# Binding a strand edge on the S4 domain of a tyrosine–tRNA ligase

An exposed β-strand poses a double chemical problem: a binder has to satisfy its backbone hydrogen bonds while accommodating the charged, aromatic and aliphatic side chains around it. Here a nanobody faced such a site on the S4 RNA-binding domain of tyrosine–tRNA ligase from Lachnoclostridium phytofermentans. All structures and binding effects were computed, not measured.

Target sequence: IDLITMMIDAKLATSRSDARRNIEQGGVSVNDVKVTDFARKFKSNDFNDDGALLVKKGKKAYHLFRA

Starting nanobody, numbered sequentially along the chain: QVQLVESGGGLVQAGGSLRLSCAVSGRTSSIRLLGWFRQAPGKEREFVATIFWHSDITLYADSVKGRFTISRDTAKNMVFLQMNSLKIEDTALYYCAVSLTYTFNLDYVLELFNYWGQGTQVTVSS

In silico complex, binder last:
């Protein structure tokens, strides 16, 4: 699944353009690693030891995806 | 449908420690986040700490980071707050709360938590 779709599903972005903009501007991280490639895809081996992908937008918004 | 009962509050001297407990019952399969909030007299309720129910991921307010630790025991449906190095400004009524969503946003965090306990008083004296 790609990061833009994840952000839409998590309601961290209102549109694909909004998501792309936030990603390219460096405002998004996954499991504490900044991601600026809006085409980045996440697979089962990207989940942390708790079986999760924690998506952060800015300093105040978070969403957890579970495997 | 979810009931929360806090315990462990009390009077403690500054620099001391206290451990709060929250027993969670009812329809627990829907729980996603558990958290602690507090409200001092004359102030608005504020976020303290949260833990994702099905992982070890935790988030803390800046004012308590490094001093407080949230934890959970999913087998017993319990959530804990270990409070160390307590300060007079930590004096407040502490609430346990649960959220049915995996979303956390500090700007509207109070709206994300669906069920609340009655609170347990923590009083820190000099």
């Amino acid at each position: 699944i790609d990061l833009i779709t994840m952000m839409i599903d998590a309601k961290l972005a209102t549109s694909r353009s909004d998501a792309r903009r936030n990603i390219e501007q460096g405002g998004v991280s996954v499991n504490d690693v900044k991601v600026t490639d809006f085409a980045r895809k996440f697979k089962s081996n990207d989940f942390n030891d708790d079986g999760a992908l924690l998506v952060k937008k800015g300093k105040k918004a978070y969403h957890l995806f579970r495997a | 449908q979810v009931q929360l009962v806090e315990s462990g509050g009390g009077l403690v001297q500054a620099g001391g420690s206290l451990r709060l407990s929250c027993a969670v019952s009812g329809r627990t399969s829907s729980i996603r986040l558990l958290g602690w909030f507090r409200q001092a007299p004359g102030k608005e309720r504020e976020f303290v700490a949260t833990i994702f129910w099905h992982s070890d991921i935790t988030l803390y307010a800046d004012s308590v980071k490094g001093r407080f630790t949230i934890s959970r025991d999913t087998a017993k449906n319990m959530v804990f707050l270990q409070m160390n190095s307590l300060k007079i400004e930590d004096t407040a009524l502490y609430y346990c709360a649960v959220s049915l969503t995996y979303t956390f946003n500090l700007d509207y965090v109070l709206e994300l938590f669906n069920y609340w306990g009655q609170g347990t008083q923590v009083t820190v004296s000099s």

In the starting model, CDR3 residues Y102, F104 and L106 paired backbone to backbone with target L64, Y62 and K60. CDR2 rested against target D50, L54, Y62, L64 and R66. Each design was compared with the parent sequence, meaning the best one up to that point.

## CDR2 and the strand pairing

Summary for S55R: a neutral change in predicted binding, so serine stayed. S55 had rested against target D50. Arginine kept that contact and hydrogen-bonded to the D50 backbone, but brought its positive charge near target R66, which may have cancelled the benefit.

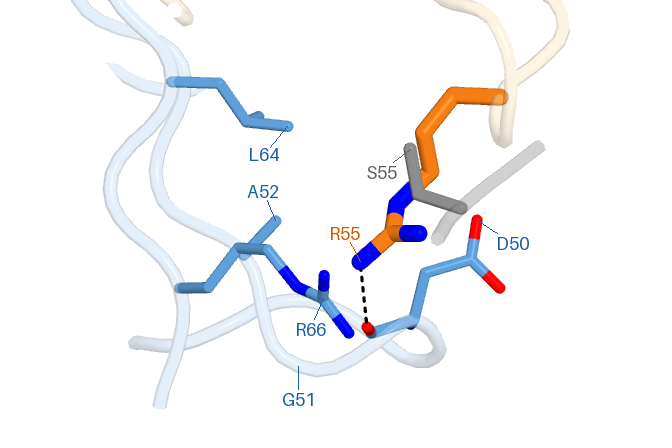
S55R is shown near target D50 and R66, with the old side chain gray, the new one orange and target residues blue. The close-ups each come from a single predicted structure, whose polar contacts are dashed; a bond that most other predictions lack is treated as absent in the text.

Consequence of L59H with Y102D: preserved binding in the model, and no change of parent sequence. H59 added a hydrogen bond to the contact leucine had made with target Y62. D102 kept the backbone pairing and replaced tyrosine's packing against target R66 with a salt bridge. Desolvation costs, or the new proximity of binder R32 to that arginine, may have offset these gains.

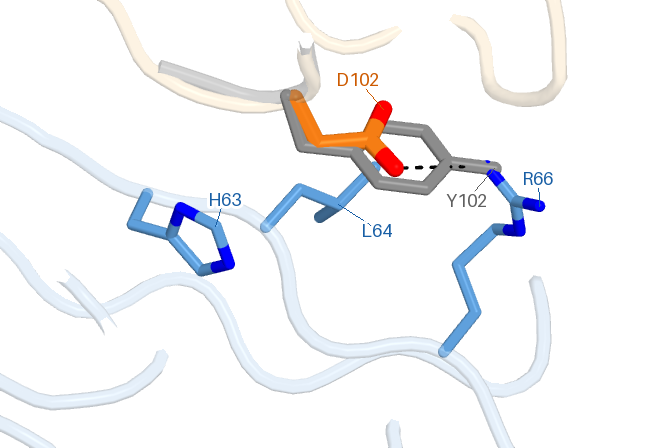
Y102D is shown with target H63, L64 and R66.

In the mutant carrying S55N, L59M and F104Y, predicted binding was diminished, and the design was dropped. The original residues had touched target D50 and Y62. The variant could not be placed reliably on the target, so contacts offered no explanation.

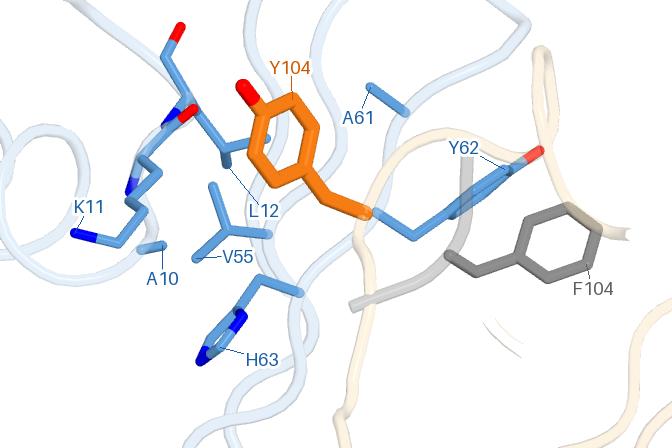
F104Y is laid onto the parent's pose beside target A61, Y62 and H63.

Summary for H54L: a predicted improvement, which entered the parent sequence. Histidine had packed against target R66, whereas leucine kept only the hydrogen bond from its backbone to that residue. No new contact explained the gain, although leucine may have been less costly to shield from water.

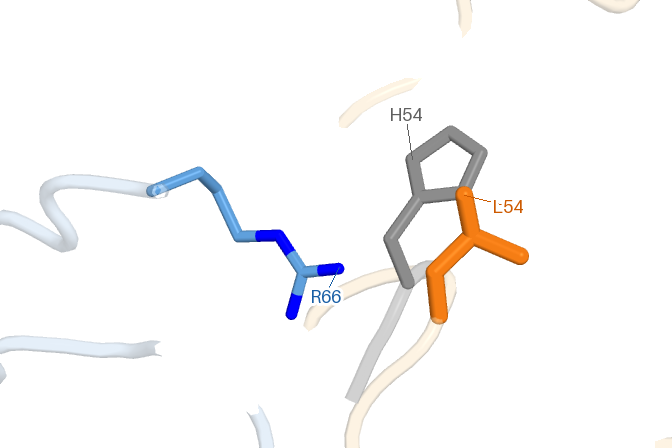
H54L is shown beside target R66.

Consequence of T103W with L106Q: greatly weakened predicted binding, and both were discarded. T103 had hydrogen-bonded to target H63, and L106 had lain against target K60. No dependable complex emerged. A bulky indole might have disrupted the paired strands, but its effect could not be separated from glutamine's.

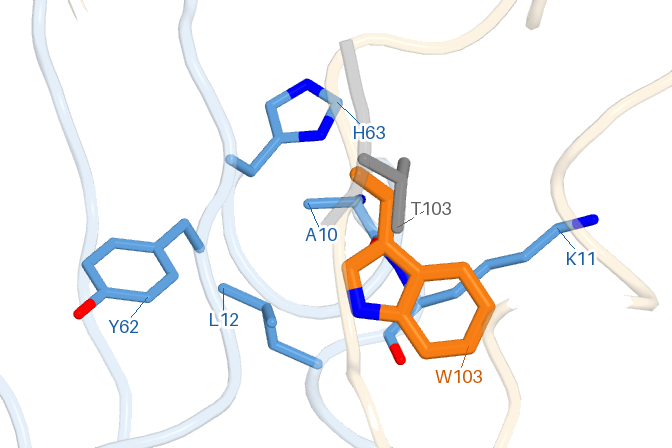
T103W is shown among target A10, L12, Y62 and H63.

In the mutant combining S55G, Y102D and F104L, modelled binding was enhanced, and all three were carried forward. Glycine gave up most of serine's contact with target D50, and binder D56 no longer sat near that like charge. D102 again formed a salt bridge with target R66, while L104 retained phenylalanine's pairing and packing with target Y62. Binder L54 gained contact with target A52 but lost its backbone bond to R66, against which binder R32 now lay. Better charge matching plausibly helped, though Y102D had brought no net gain alongside L59H.

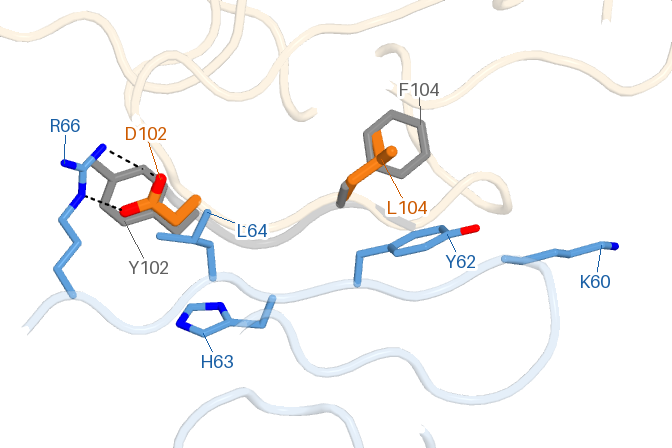
Y102D and F104L are shown along target Y62, H63, L64 and R66.

## Packing around target L54, Y62 and L64

Summary for I57V, L59F and L106F: a large predicted setback, leaving the parent sequence unchanged. V57 still touched target L54, F59 still touched target Y62, and F106 added Y62 to its contacts with target K60. Binder L54 lost contact with target A52, but these modest shifts hardly explained so large a decline.

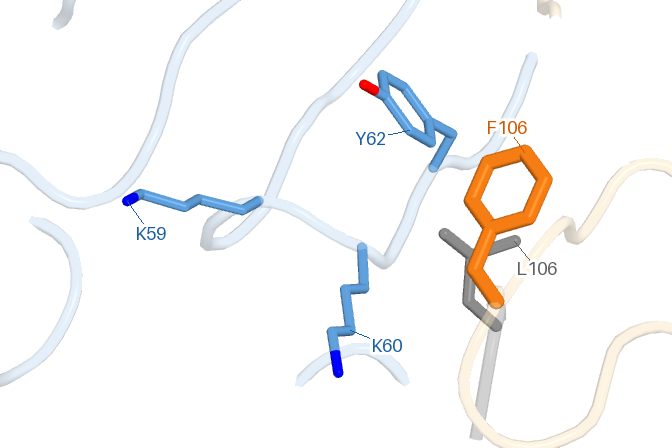
L106F is shown with target K59, K60 and Y62.

Consequence of R32F, L54T and D107L: much weaker computed binding, so none was kept. R32 had touched target R66, binder L54 had covered target A52, L64 and R66, and D107 had formed a salt bridge with target K60. The variant's placement was uncertain. Removing an ion pair while shrinking a hydrophobic side chain was a plausible cause.

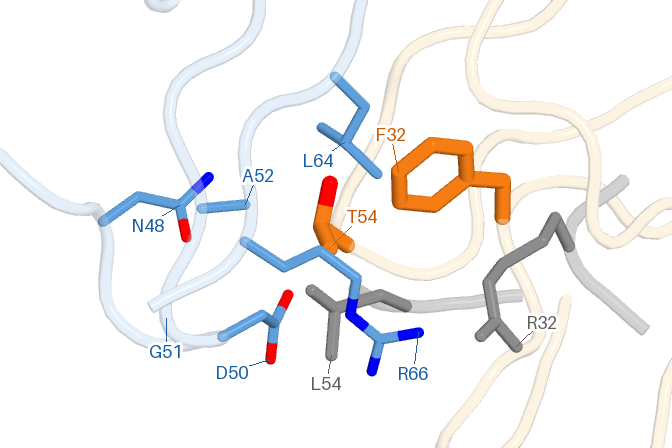
L54T and R32F are shown near target A52, L64 and R66.

In the double mutant I57V and L59F, predicted binding was sharply diminished, and the pair was rejected. The shorter valine scarcely reached target L54, while F59 maintained contact with target Y62. Binder L54 again lost its contact with target A52. A large decline therefore did not require L106F.

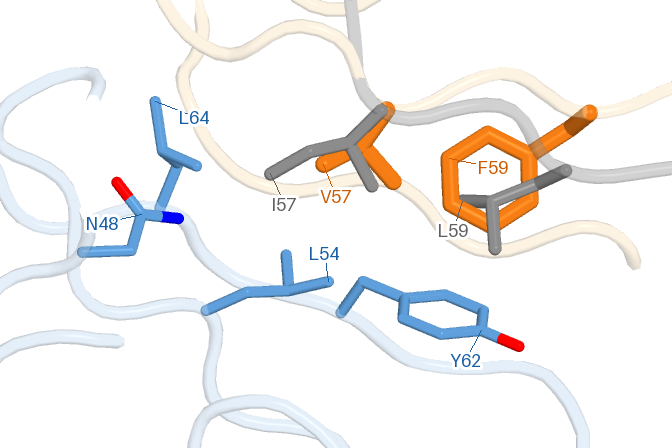
I57V and L59F are shown with target L54, Y62 and L64.

Summary for W53S with L59F: an improvement in modelled binding, and both joined the parent sequence. Tryptophan had made no consistent target contact, whereas serine hydrogen-bonded to target R66. Binder R32 exchanged its packing against that arginine for a bond from its backbone, and binder D102 gained packing there. F59 lay against target Y62, as leucine had. Since L59F appeared in both better and worse designs, I57V became the likelier cause of the earlier losses, though it was never tested alone.

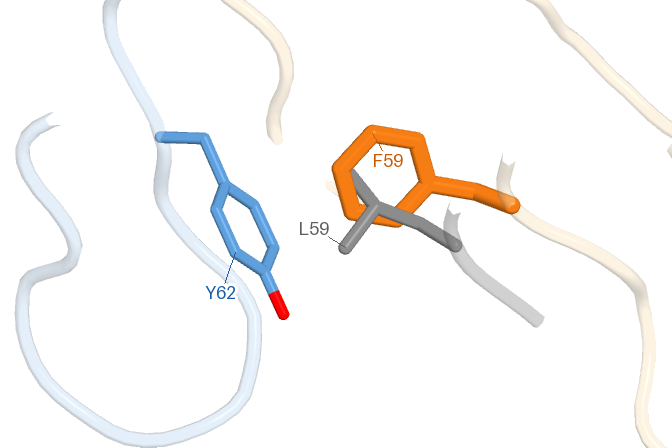
L59F is shown against target Y62.

## CDR3 along the target strand

Consequence of T103Y, L104Y and L106E: weakened predicted binding, and the parent sequence stood. Y103 traded threonine's hydrogen bond to target H63 for packing against target L12 and A61. Y104 and E106 retained the pairing and packing with target Y62 and K60, but glutamate formed no salt bridge. Losing the H63 bond, and that between binder R32 and target R66, may have outweighed the added packing.

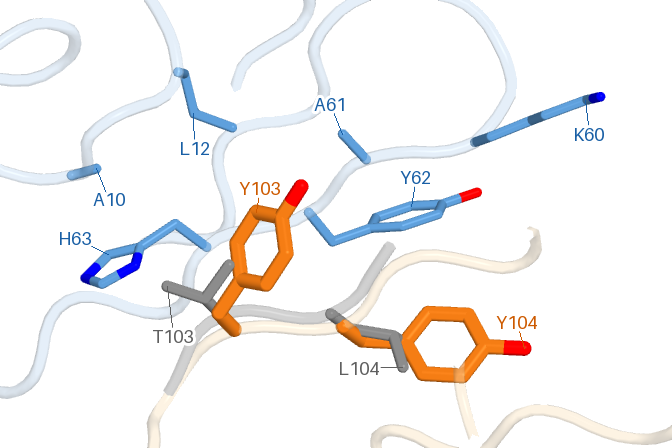
T103Y and L104Y are shown with target L12, A61, Y62 and H63.

In the mutant with R32Q and L104I, computed binding was greatly diminished, and neither was retained. Glutamine removed a like charge beside target R66 and added a hydrogen bond to it. Isoleucine, however, kept only the backbone pairing with target Y62, and binder D102 lost its packing against target L64 and R66. Branching at the β-carbon may have fitted position 104 poorly, although R32Q could also have contributed.

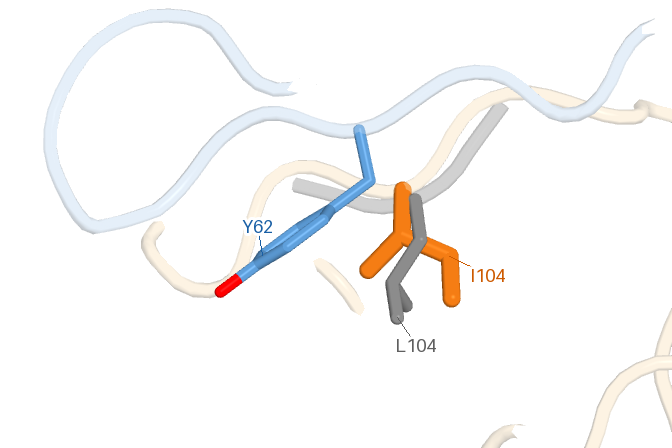
L104I is shown beside target Y62.

Summary for F59I with L106I: a neutral change in the prediction, which was not adopted. I59 still touched target Y62, and I106 preserved the pairing and packing with target K60. Both positions apparently tolerated some variation in hydrophobic shape.

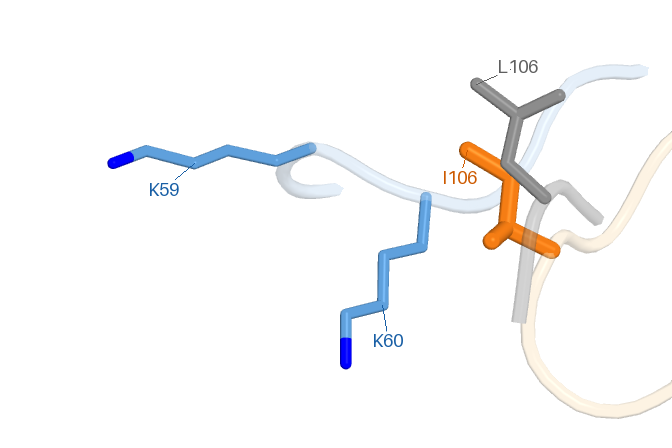
L106I is shown with target K59 and K60.

## The surroundings of target R66

Consequence of D102R, N105T and L106I: severely weakened predicted binding, and the design was set aside. The parent's residues had contacted target L64, R66, A61 and K60, but the variant gave no trustworthy arrangement. Because L106I had been tolerated alongside F59I, suspicion fell mainly on D102R, which replaced the salt-bridge partner of R66 with a like charge. An effect of N105T remained possible.

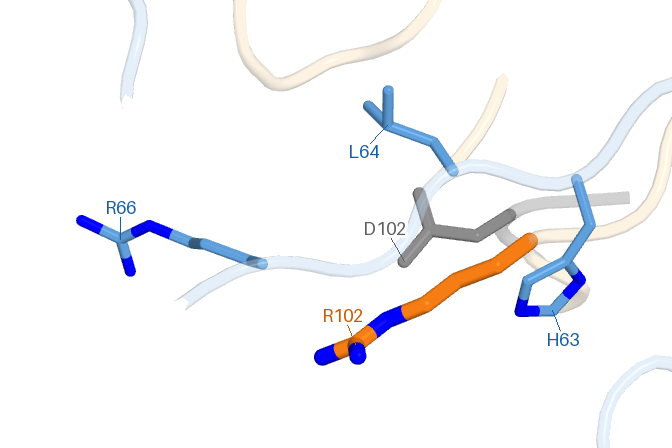
D102R is shown near target H63, L64 and R66.

In the single mutant S53Y, modelled binding was diminished, so serine remained. Tyrosine lost the hydrogen bond to target R66 and, like the original tryptophan, found no lasting target contact. The backbone bond from binder R32 and the packing from binder D102 to that arginine also disappeared. This suggested that a small polar residue suited the position better than a large ring.

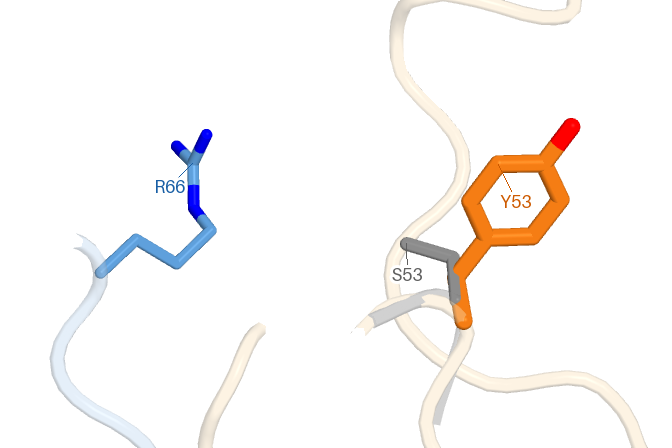
S53Y is shown beside target R66.

Summary for L54F with L104W: a large predicted setback, and both were rejected. F54 extended leucine's contacts to target D50 and G51, while W104 kept the pairing and packing with target Y62. Meanwhile, target R66 lost its hydrogen bonds with binder R32 and S53 and its packing with D102. The added bulk may have disturbed this polar network.

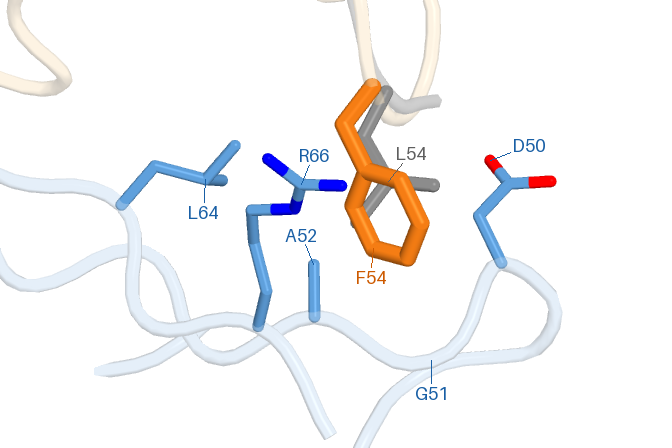
L54F is shown among target D50, G51, A52, L64 and R66.

## The interface as a whole

The best design carried W53S, H54L, S55G, L59F, Y102D and F104L. Its predicted binding was far better than that of the starting nanobody, with moderate confidence in the modelled interface.

Final sequence: QVQLVESGGGLVQAGGSLRLSCAVSGRTSSIRLLGWFRQAPGKEREFVATIFSLGDITFYADSVKGRFTISRDTAKNMVFLQMNSLKIEDTALYYCAVSLTDTLNLDYVLELFNYWGQGTQVTVSS

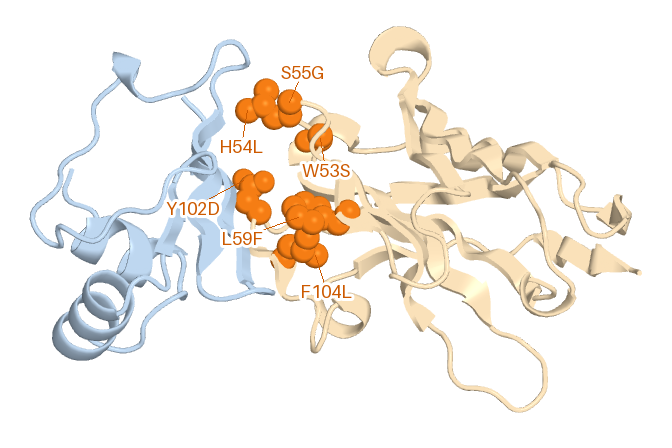
The final complex is shown with the target pale blue, the binder pale orange and the changed side chains as orange spheres.

The predictions favored a CDR3 whose backbone at positions 102, 104 and 106 paired with target L64, Y62 and K60. Aspartates at binder 102 and 107 met target R66 and K60 at either end, and threonine at 103 bonded to target H63. Leucine or phenylalanine at 104 packed against target Y62, while leucine or isoleucine served at 106.

In CDR2, they favored serine at 53 to bond with target R66 and leucine at 54 to cover target A52 and L64. Binder F52, never varied, lay against target L54 and L64, and position 59 accepted several side chains against target Y62.

The clearest thing to avoid was a large aromatic residue at binder 53. The predictions also argued against valine at 57, positive charge at 102, large rings at 54 or 103, isoleucine, tyrosine or tryptophan at 104, and loss of the acid at 107. Those warnings were less certain, because each came from substitutions made in combination.